Scientist: A phenylalanine juts from a helix of our target, a TF-B3 domain-containing protein from Dendrobium, toward a 70-residue minibinder.

The target is MNGEWVLVAEKMLQASDLNTNQNRLLLRRCDAQKRLLPLLRQSELEAVMNSNGGLNIEISTANCDKVFEVQFKHWGSSKGFIFNGRGWRNLRSHFKEMLTEGNILRFYRFRGDGEREEGRDRKLQMRMVVVPSSEMMKAADILVSFRRKRPSAISAG

The starting binder is SYKLFARAFASGNLEAFTKGMIKMLGASSKEELIKFIEEAIEEAEKDPEKYSESDVRGMRQILNIVKASN

Predicted starting complex, target first:
Amino acid sequence: MNGEWVLVAEKMLQASDLNTNQNRLLLRRCDAQKRLLPLLRQSELEAVMNSNGGLNIEISTANCDKVFEVQFKHWGSSKGFIFNGRGWRNLRSHFKEMLTEGNILRFYRFRGDGEREEGRDRKLQMRMVVVPSSEMMKAADILVSFRRKRPSAISAG
Amino acid sequence: SYKLFARAFASGNLEAFTKGMIKMLGASSKEELIKFIEEAIEEAEKDPEKYSESDVRGMRQILNIVKASN
Repeated sequence: MNGEWVLVAEKMLQASDLNTNQNRLLLRRCDAQKRLLPLLRQSELEAVMNSNGGLNIEISTANCDKVFEVQFKHWGSSKGFIFNGRGWRNLRSHFKEMLTEGNILRFYRFRGDGEREEGRDRKLQMRMVVVPSSEMMKAADILVSFRRKRPSAISAG
Repeated sequence: SYKLFARAFASGNLEAFTKGMIKMLGASSKEELIKFIEEAIEEAEKDPEKYSESDVRGMRQILNIVKASN
């Protein structure tokens, strides 16, 4: 990640975030309120808070040529914030089995793009990185150890 | 090892991840990699005092990604 990208949200994936019937990522409230909402122009904030369709944002993946147009909106009754829509569904489908419970999604904003003028047609753009769970990282270490050189009684069995 | 695995995973490309795993584990092919991981899971399941259910689950997650790649 280059030095001009600033982390604005992070979510450890839960089962509900992977449920195809719900089709949404539930953001941590602190990330949405303290890091994402302050980036918005007035009209964009109104879209997030009051529009049925929310605000369309662009999410790209690290090293990926693919960009997903995802909806960012306030989920009224729970006072939560979500990413959803067809773009979120397409993003999930693109990653397939790499998105599992316990993996962490990190969202970065590019800092140093010009000022976002009201009325200009610049969408909020973010980059997403998928971080493997600690469970998967430990499993990789175990596999390296099994690749091994010395016979054991367990291996011989 | 750790950094190589995390870098391959962060790419978001299942084929690149699988190629990275092949390199990391010294396998000759995707098919050999799959067989190796399956055998590792079986061995871990035989030794629950050393390998937790979480350890086995992590290996199965890696296996699933490799099997989903082309």

How do they meet?

Colleague: That phenylalanine, F146, lies on the target helix running from E135, which the binder's four helices cradle. The binder also reaches the target's M98 loop and V130 strand. Every structure and outcome here is a model's prediction, with no binding measured.

Scientist: Each step makes swaps in the incumbent, the best binder so far. What do K46V and Y51W do?

Colleague: The ranking holds level, so the starting design stays. Position 46 has no steady contact either way, and tryptophan covers the target's I142 and F146 as tyrosine does.

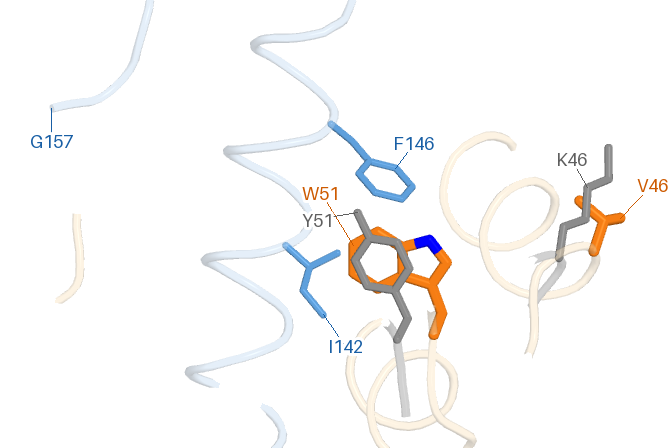
Binder swaps Y51W and K46V with target I142, F146 and G157; in close-ups, old side chains are gray, new ones orange and target residues blue. Only one of the repeated predictions is pictured each time, with dashes for its possible hydrogen bonds; the text goes by what most predictions agree on, which may be fewer bonds.

Scientist: And S11T with Q61K?

Colleague: Computed binding goes up, and this becomes the incumbent. T11, in helix 1, gains a backbone hydrogen bond to the target's H94. K61, in helix 4, keeps glutamine's contact with target M136 and adds packing on T100, a hydrogen bond to E101's backbone and a salt bridge with E135. A long, positive side chain seems suited to that acidic neighbor, though either swap could be responsible.

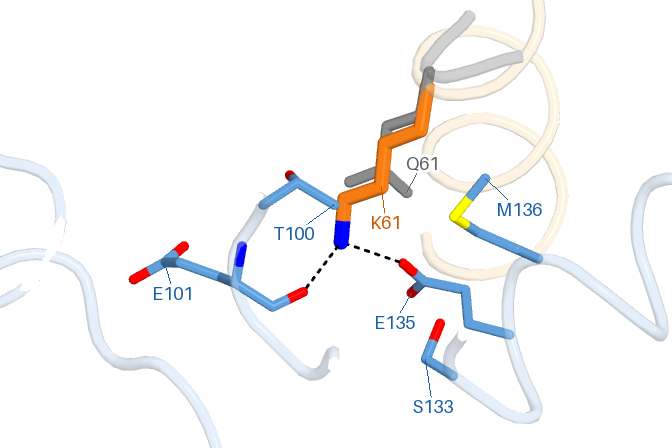
Q61K with target T100, E101, S133, E135 and M136.

Scientist: What about S1Y and Y51I?

Colleague: There is no appreciable change, and neither is kept. Y1 settles against the target's A140, while the smaller I51 retains F146 but loses I142.

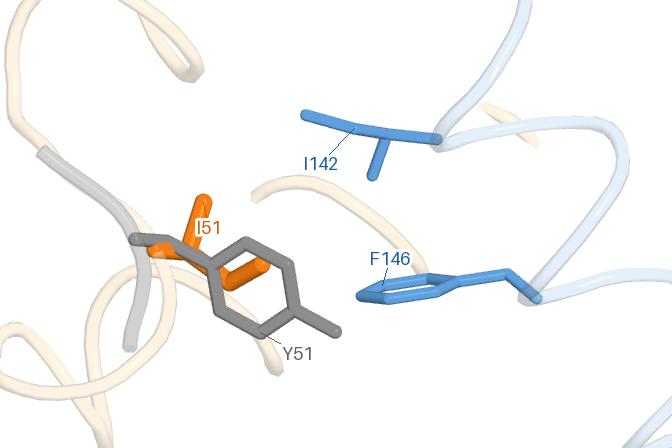
Y51I with target I142 and F146.

Scientist: Y2M and G12F?

Colleague: That ranks worse. M2 extends its contact from target M137 to A140 and D141. F12 fills the space by target F95, M98 and V130, where the loop glycine makes little contact. But binder T11 loses H94 and L14 loses K96, so the ring may push its neighbors away.

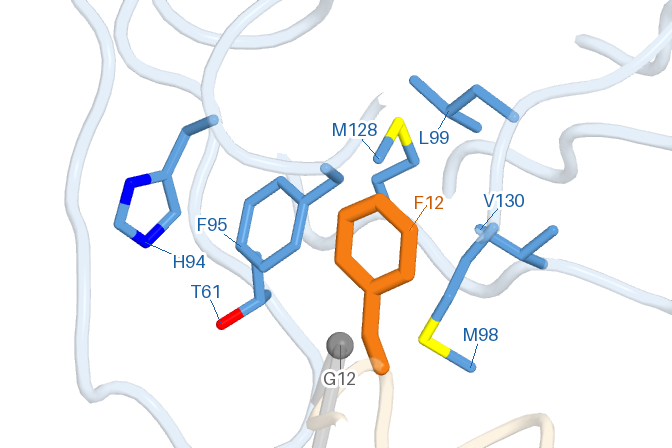
G12F with target T61, H94, F95, M98, L99, M128 and V130.

Scientist: N13D and A27L?

Colleague: This is expected to be a stronger binder, and it takes over as incumbent. Both are loop positions: D13 only grazes target M98, as asparagine does, and L27 newly brushes R147. Binder L25 trades packing on L143 for R147. These small shifts don't clearly explain the gain.

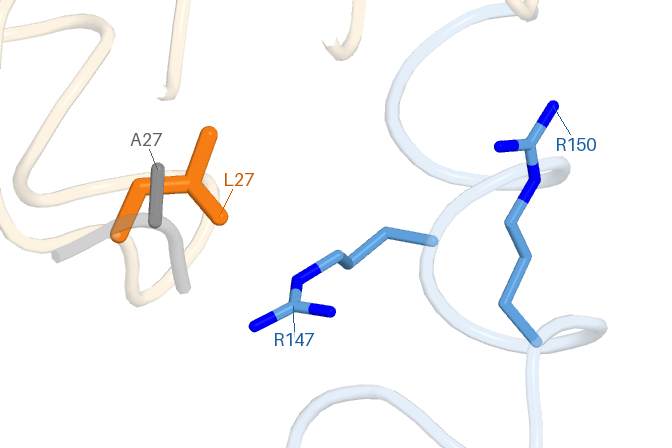
A27L with target R147 and R150.

Scientist: F36V with M59L?

Colleague: The predicted effect is negative. In helix 3, F36 lies against the target's L143, F146 and R147, which valine can hardly reach. L59 keeps methionine's partners, A139, I142 and L143, so the missing ring is the likelier cause.

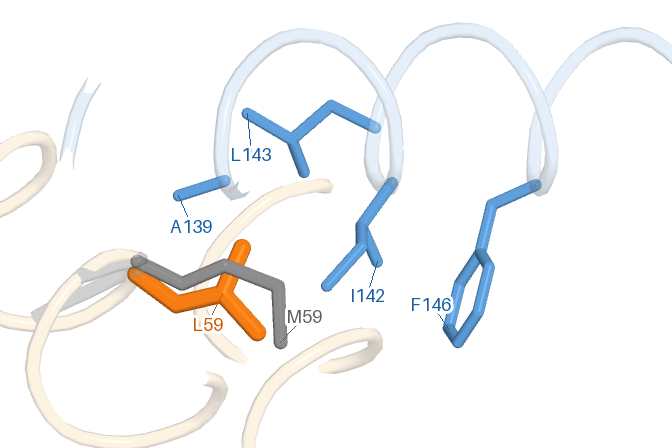
M59L with target A139, I142, L143 and F146.

Scientist: How do E43I and I62L fare?

Colleague: They score about even with the incumbent, which stays. I43 still touches target F146 but cannot form glutamate's salt bridge with R150. L62 keeps A139 and A140 while giving up M136 and L143. These losses appear tolerable.

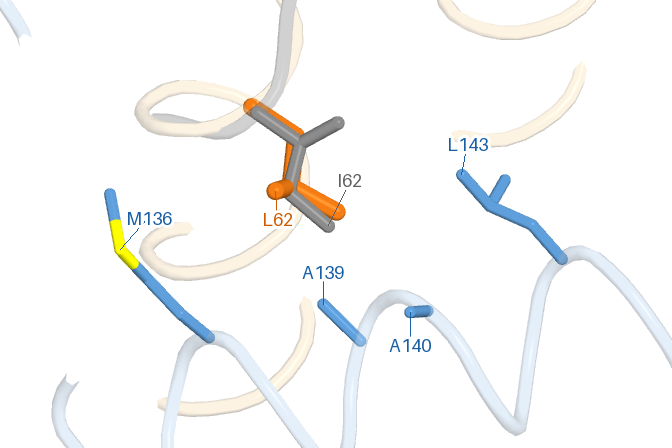
I62L with target M136, A139, A140 and L143.

Scientist: L14F and N64W?

Colleague: Computed binding goes down sharply. F14, in helix 2, leaves the target's K96 and M98 for its N63, while W64, in helix 4, moves from E97 to F95 and M98. Binder A10 loses its backbone hydrogen bond with target A62, and T11 its bond to H94. The added bulk probably reseats the binder.

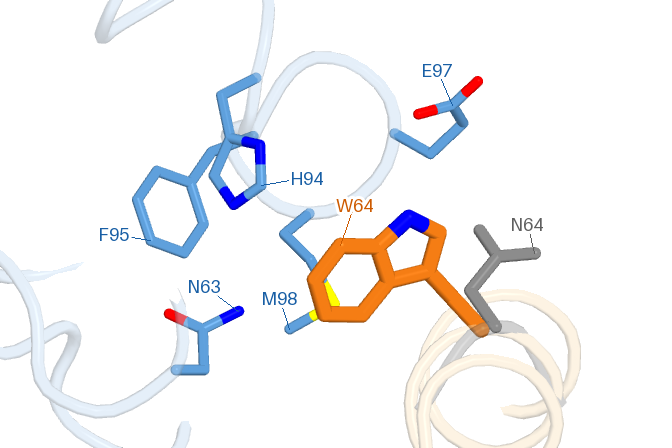
N64W with target N63, H94, F95, E97 and M98, the old binder laid onto the new pose.

Scientist: I37M and E39S?

Colleague: The ranking is essentially unchanged, so we keep the incumbent. Methionine takes over isoleucine's contact with target L143. Serine drops the salt bridge to R150, again suggesting that an individual charge pair there is dispensable.

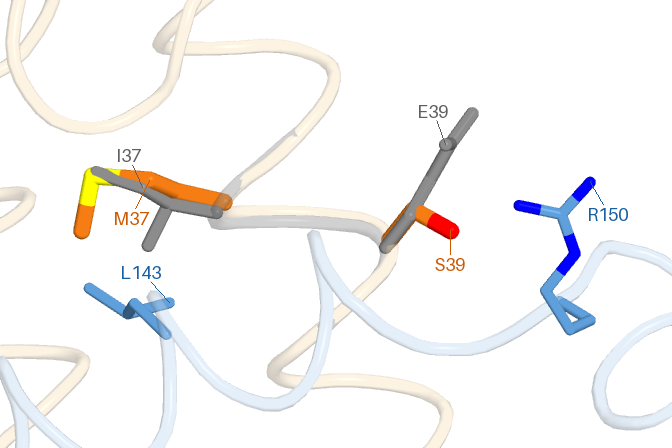
I37M and E39S with target L143 and R150.

Scientist: G12L with A68D?

Colleague: That scores far below the incumbent. D68 still touches target E97, now placing acid beside acid. L12 enters much the same space as phenylalanine, and the binder's links to target A62, H94 and K96 disappear. Position 12 seems to need to stay small, although the aspartate may contribute.

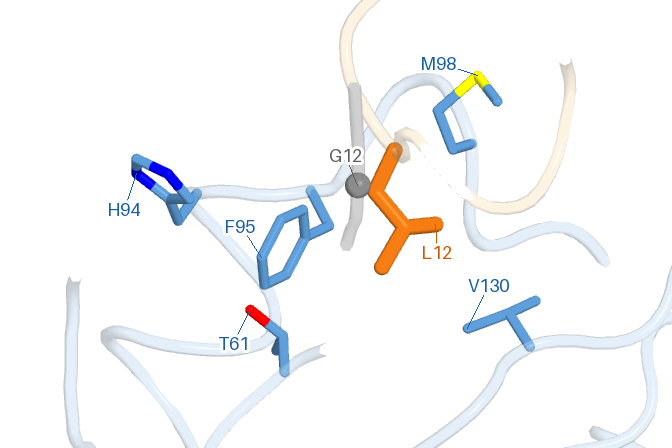
G12L with target T61, H94, F95, M98 and V130.

Scientist: What happens with R57H and G58V?

Colleague: It is expected to be a much weaker binder. H57 loses arginine's salt bridge with target E135. V58 presses on E135, M136 and A139, where glycine leaves room, and may wedge the helices apart. The distant hydrogen bonds to target A62 and H94 also go.

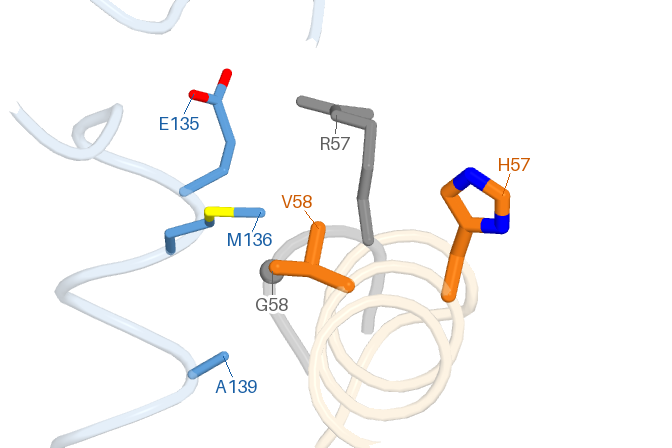
G58V and R57H with target E135, M136 and A139.

Scientist: F9Y and F36W?

Colleague: The pair ranks worse. Y9 keeps phenylalanine's packing on target M98, V130, P132 and M136, and hydrogen-bonds to M98's backbone. W36 trades packing on L143 for a bond to its backbone, and reaches R150. Perhaps burying polar groups in these greasy spots costs more than the bonds repay.

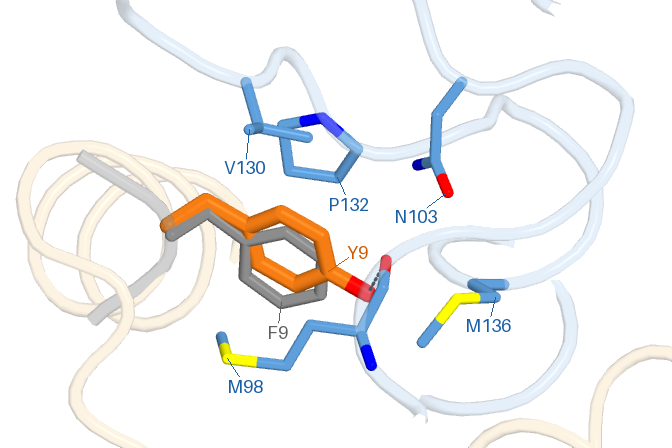
F9Y with target M98, N103, V130, P132 and M136.

Scientist: D55V and N64F?

Colleague: The predicted effect is strongly negative. V55, in helix 4, keeps target I142 but forfeits the salt bridge with K138. F64 touches E97 as asparagine does, yet binder I37 and I62 come away from L143. Either the lost charge or the added ring could be at fault.

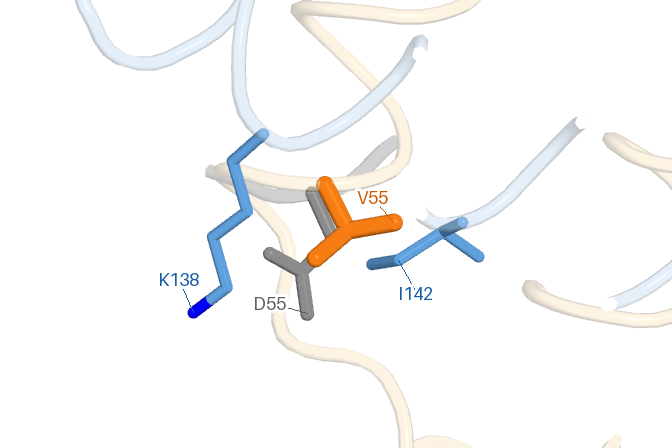
D55V with target K138 and I142.

Scientist: F9I and A40I?

Colleague: Computed binding goes down. I9 retains target V130 and P132 but loses M98 and M136, suggesting that it takes a ring to span them. I40 adds L143 to alanine's contact with F146, though its own effect can't be separated.

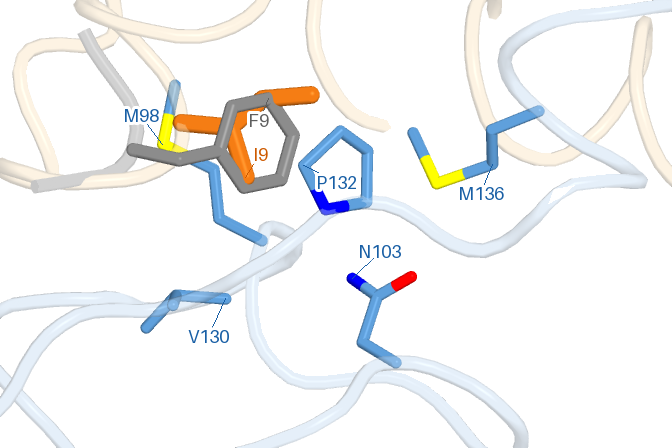
F9I with target M98, N103, V130, P132 and M136.

Scientist: A10G with I65L?

Colleague: That ranks far worse. G10 loses alanine's packing on target V129 and the backbone bond with target A62, possibly because glycine loosens the end of helix 1. L65 keeps E97 and M98 but slips off M136.

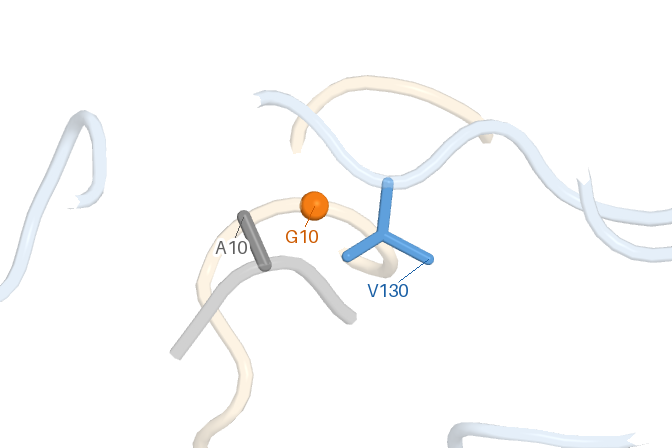
A10G with target V130, the old binder laid onto the new pose.

Scientist: And L14K with D55V?

Colleague: It scores below the incumbent. K14 gains a salt bridge with target E97 but abandons leucine's packing on K96 and M98. V55 touches K138 and I142 without any charge pairing. Both designs carrying D55V fall, which hints that aspartate matters, though neither isolates it.

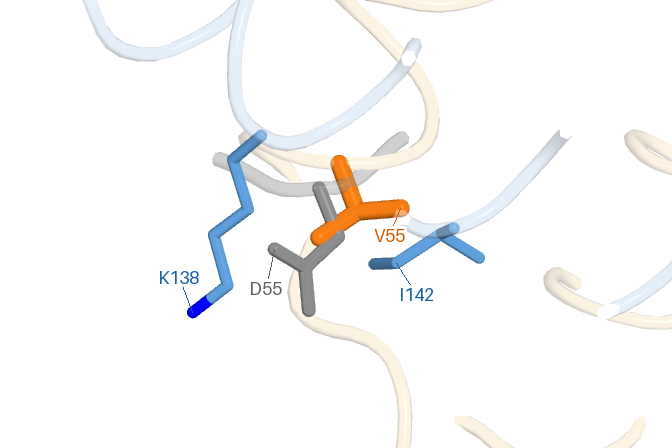
D55V with target K138 and I142.

Scientist: L27Y and Y51M?

Colleague: The predicted effect is neutral, and the incumbent remains. Y27 packs against target R147 and hydrogen-bonds to it, where leucine only brushes it. M51 covers I142 and F146 like tyrosine, so that loop position looks permissive.

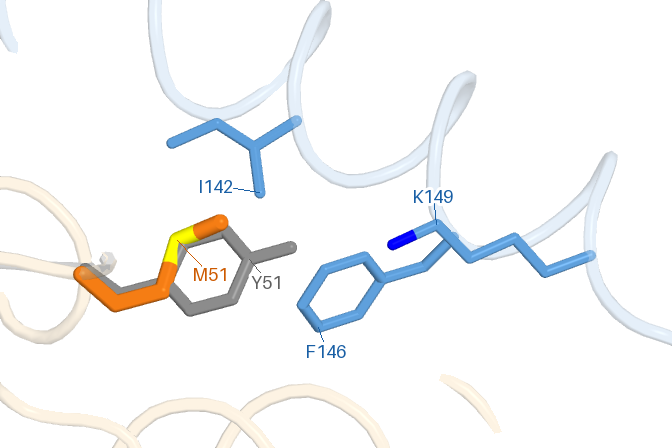
Y51M with target I142, F146 and K149.

Scientist: Which design comes out on top?

Colleague: The one carrying S11T, Q61K, N13D and A27L. It ranks far better than the start, with a confidently predicted interface.

Its sequence is SYKLFARAFATGDLEAFTKGMIKMLGLSSKEELIKFIEEAIEEAEKDPEKYSESDVRGMRKILNIVKASN

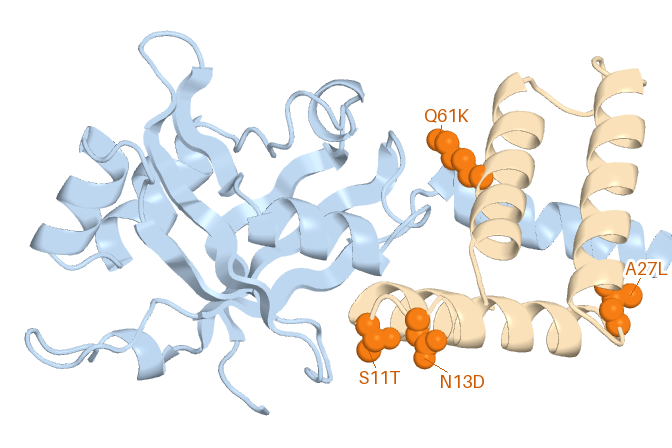
The final complex, with the target pale blue, the binder pale orange and side chains that differ from the start as orange spheres.

Scientist: So what does this target want from a binder?

Colleague: Since the swaps come in pairs, each preference is an inference. The predictions favor phenylalanine at binder position 9, spanning target M98 to M136, and at 36, against L143 and F146, with L14 and I65 lying on M98. They favor positive side chains at 57 and 61 for the target's E135, and aspartate at 55 for K138. Binder A10 and T11 supply backbone hydrogen bonds that are often lost when the ranking falls.

Binder position 51 accepts varied hydrophobic residues, and 39 or 43 can give up its charge. The predictions disfavor bulk at glycines 12 and 58, aromatics at 64 and possibly an acid at 68, even when the replacement touches more of the target.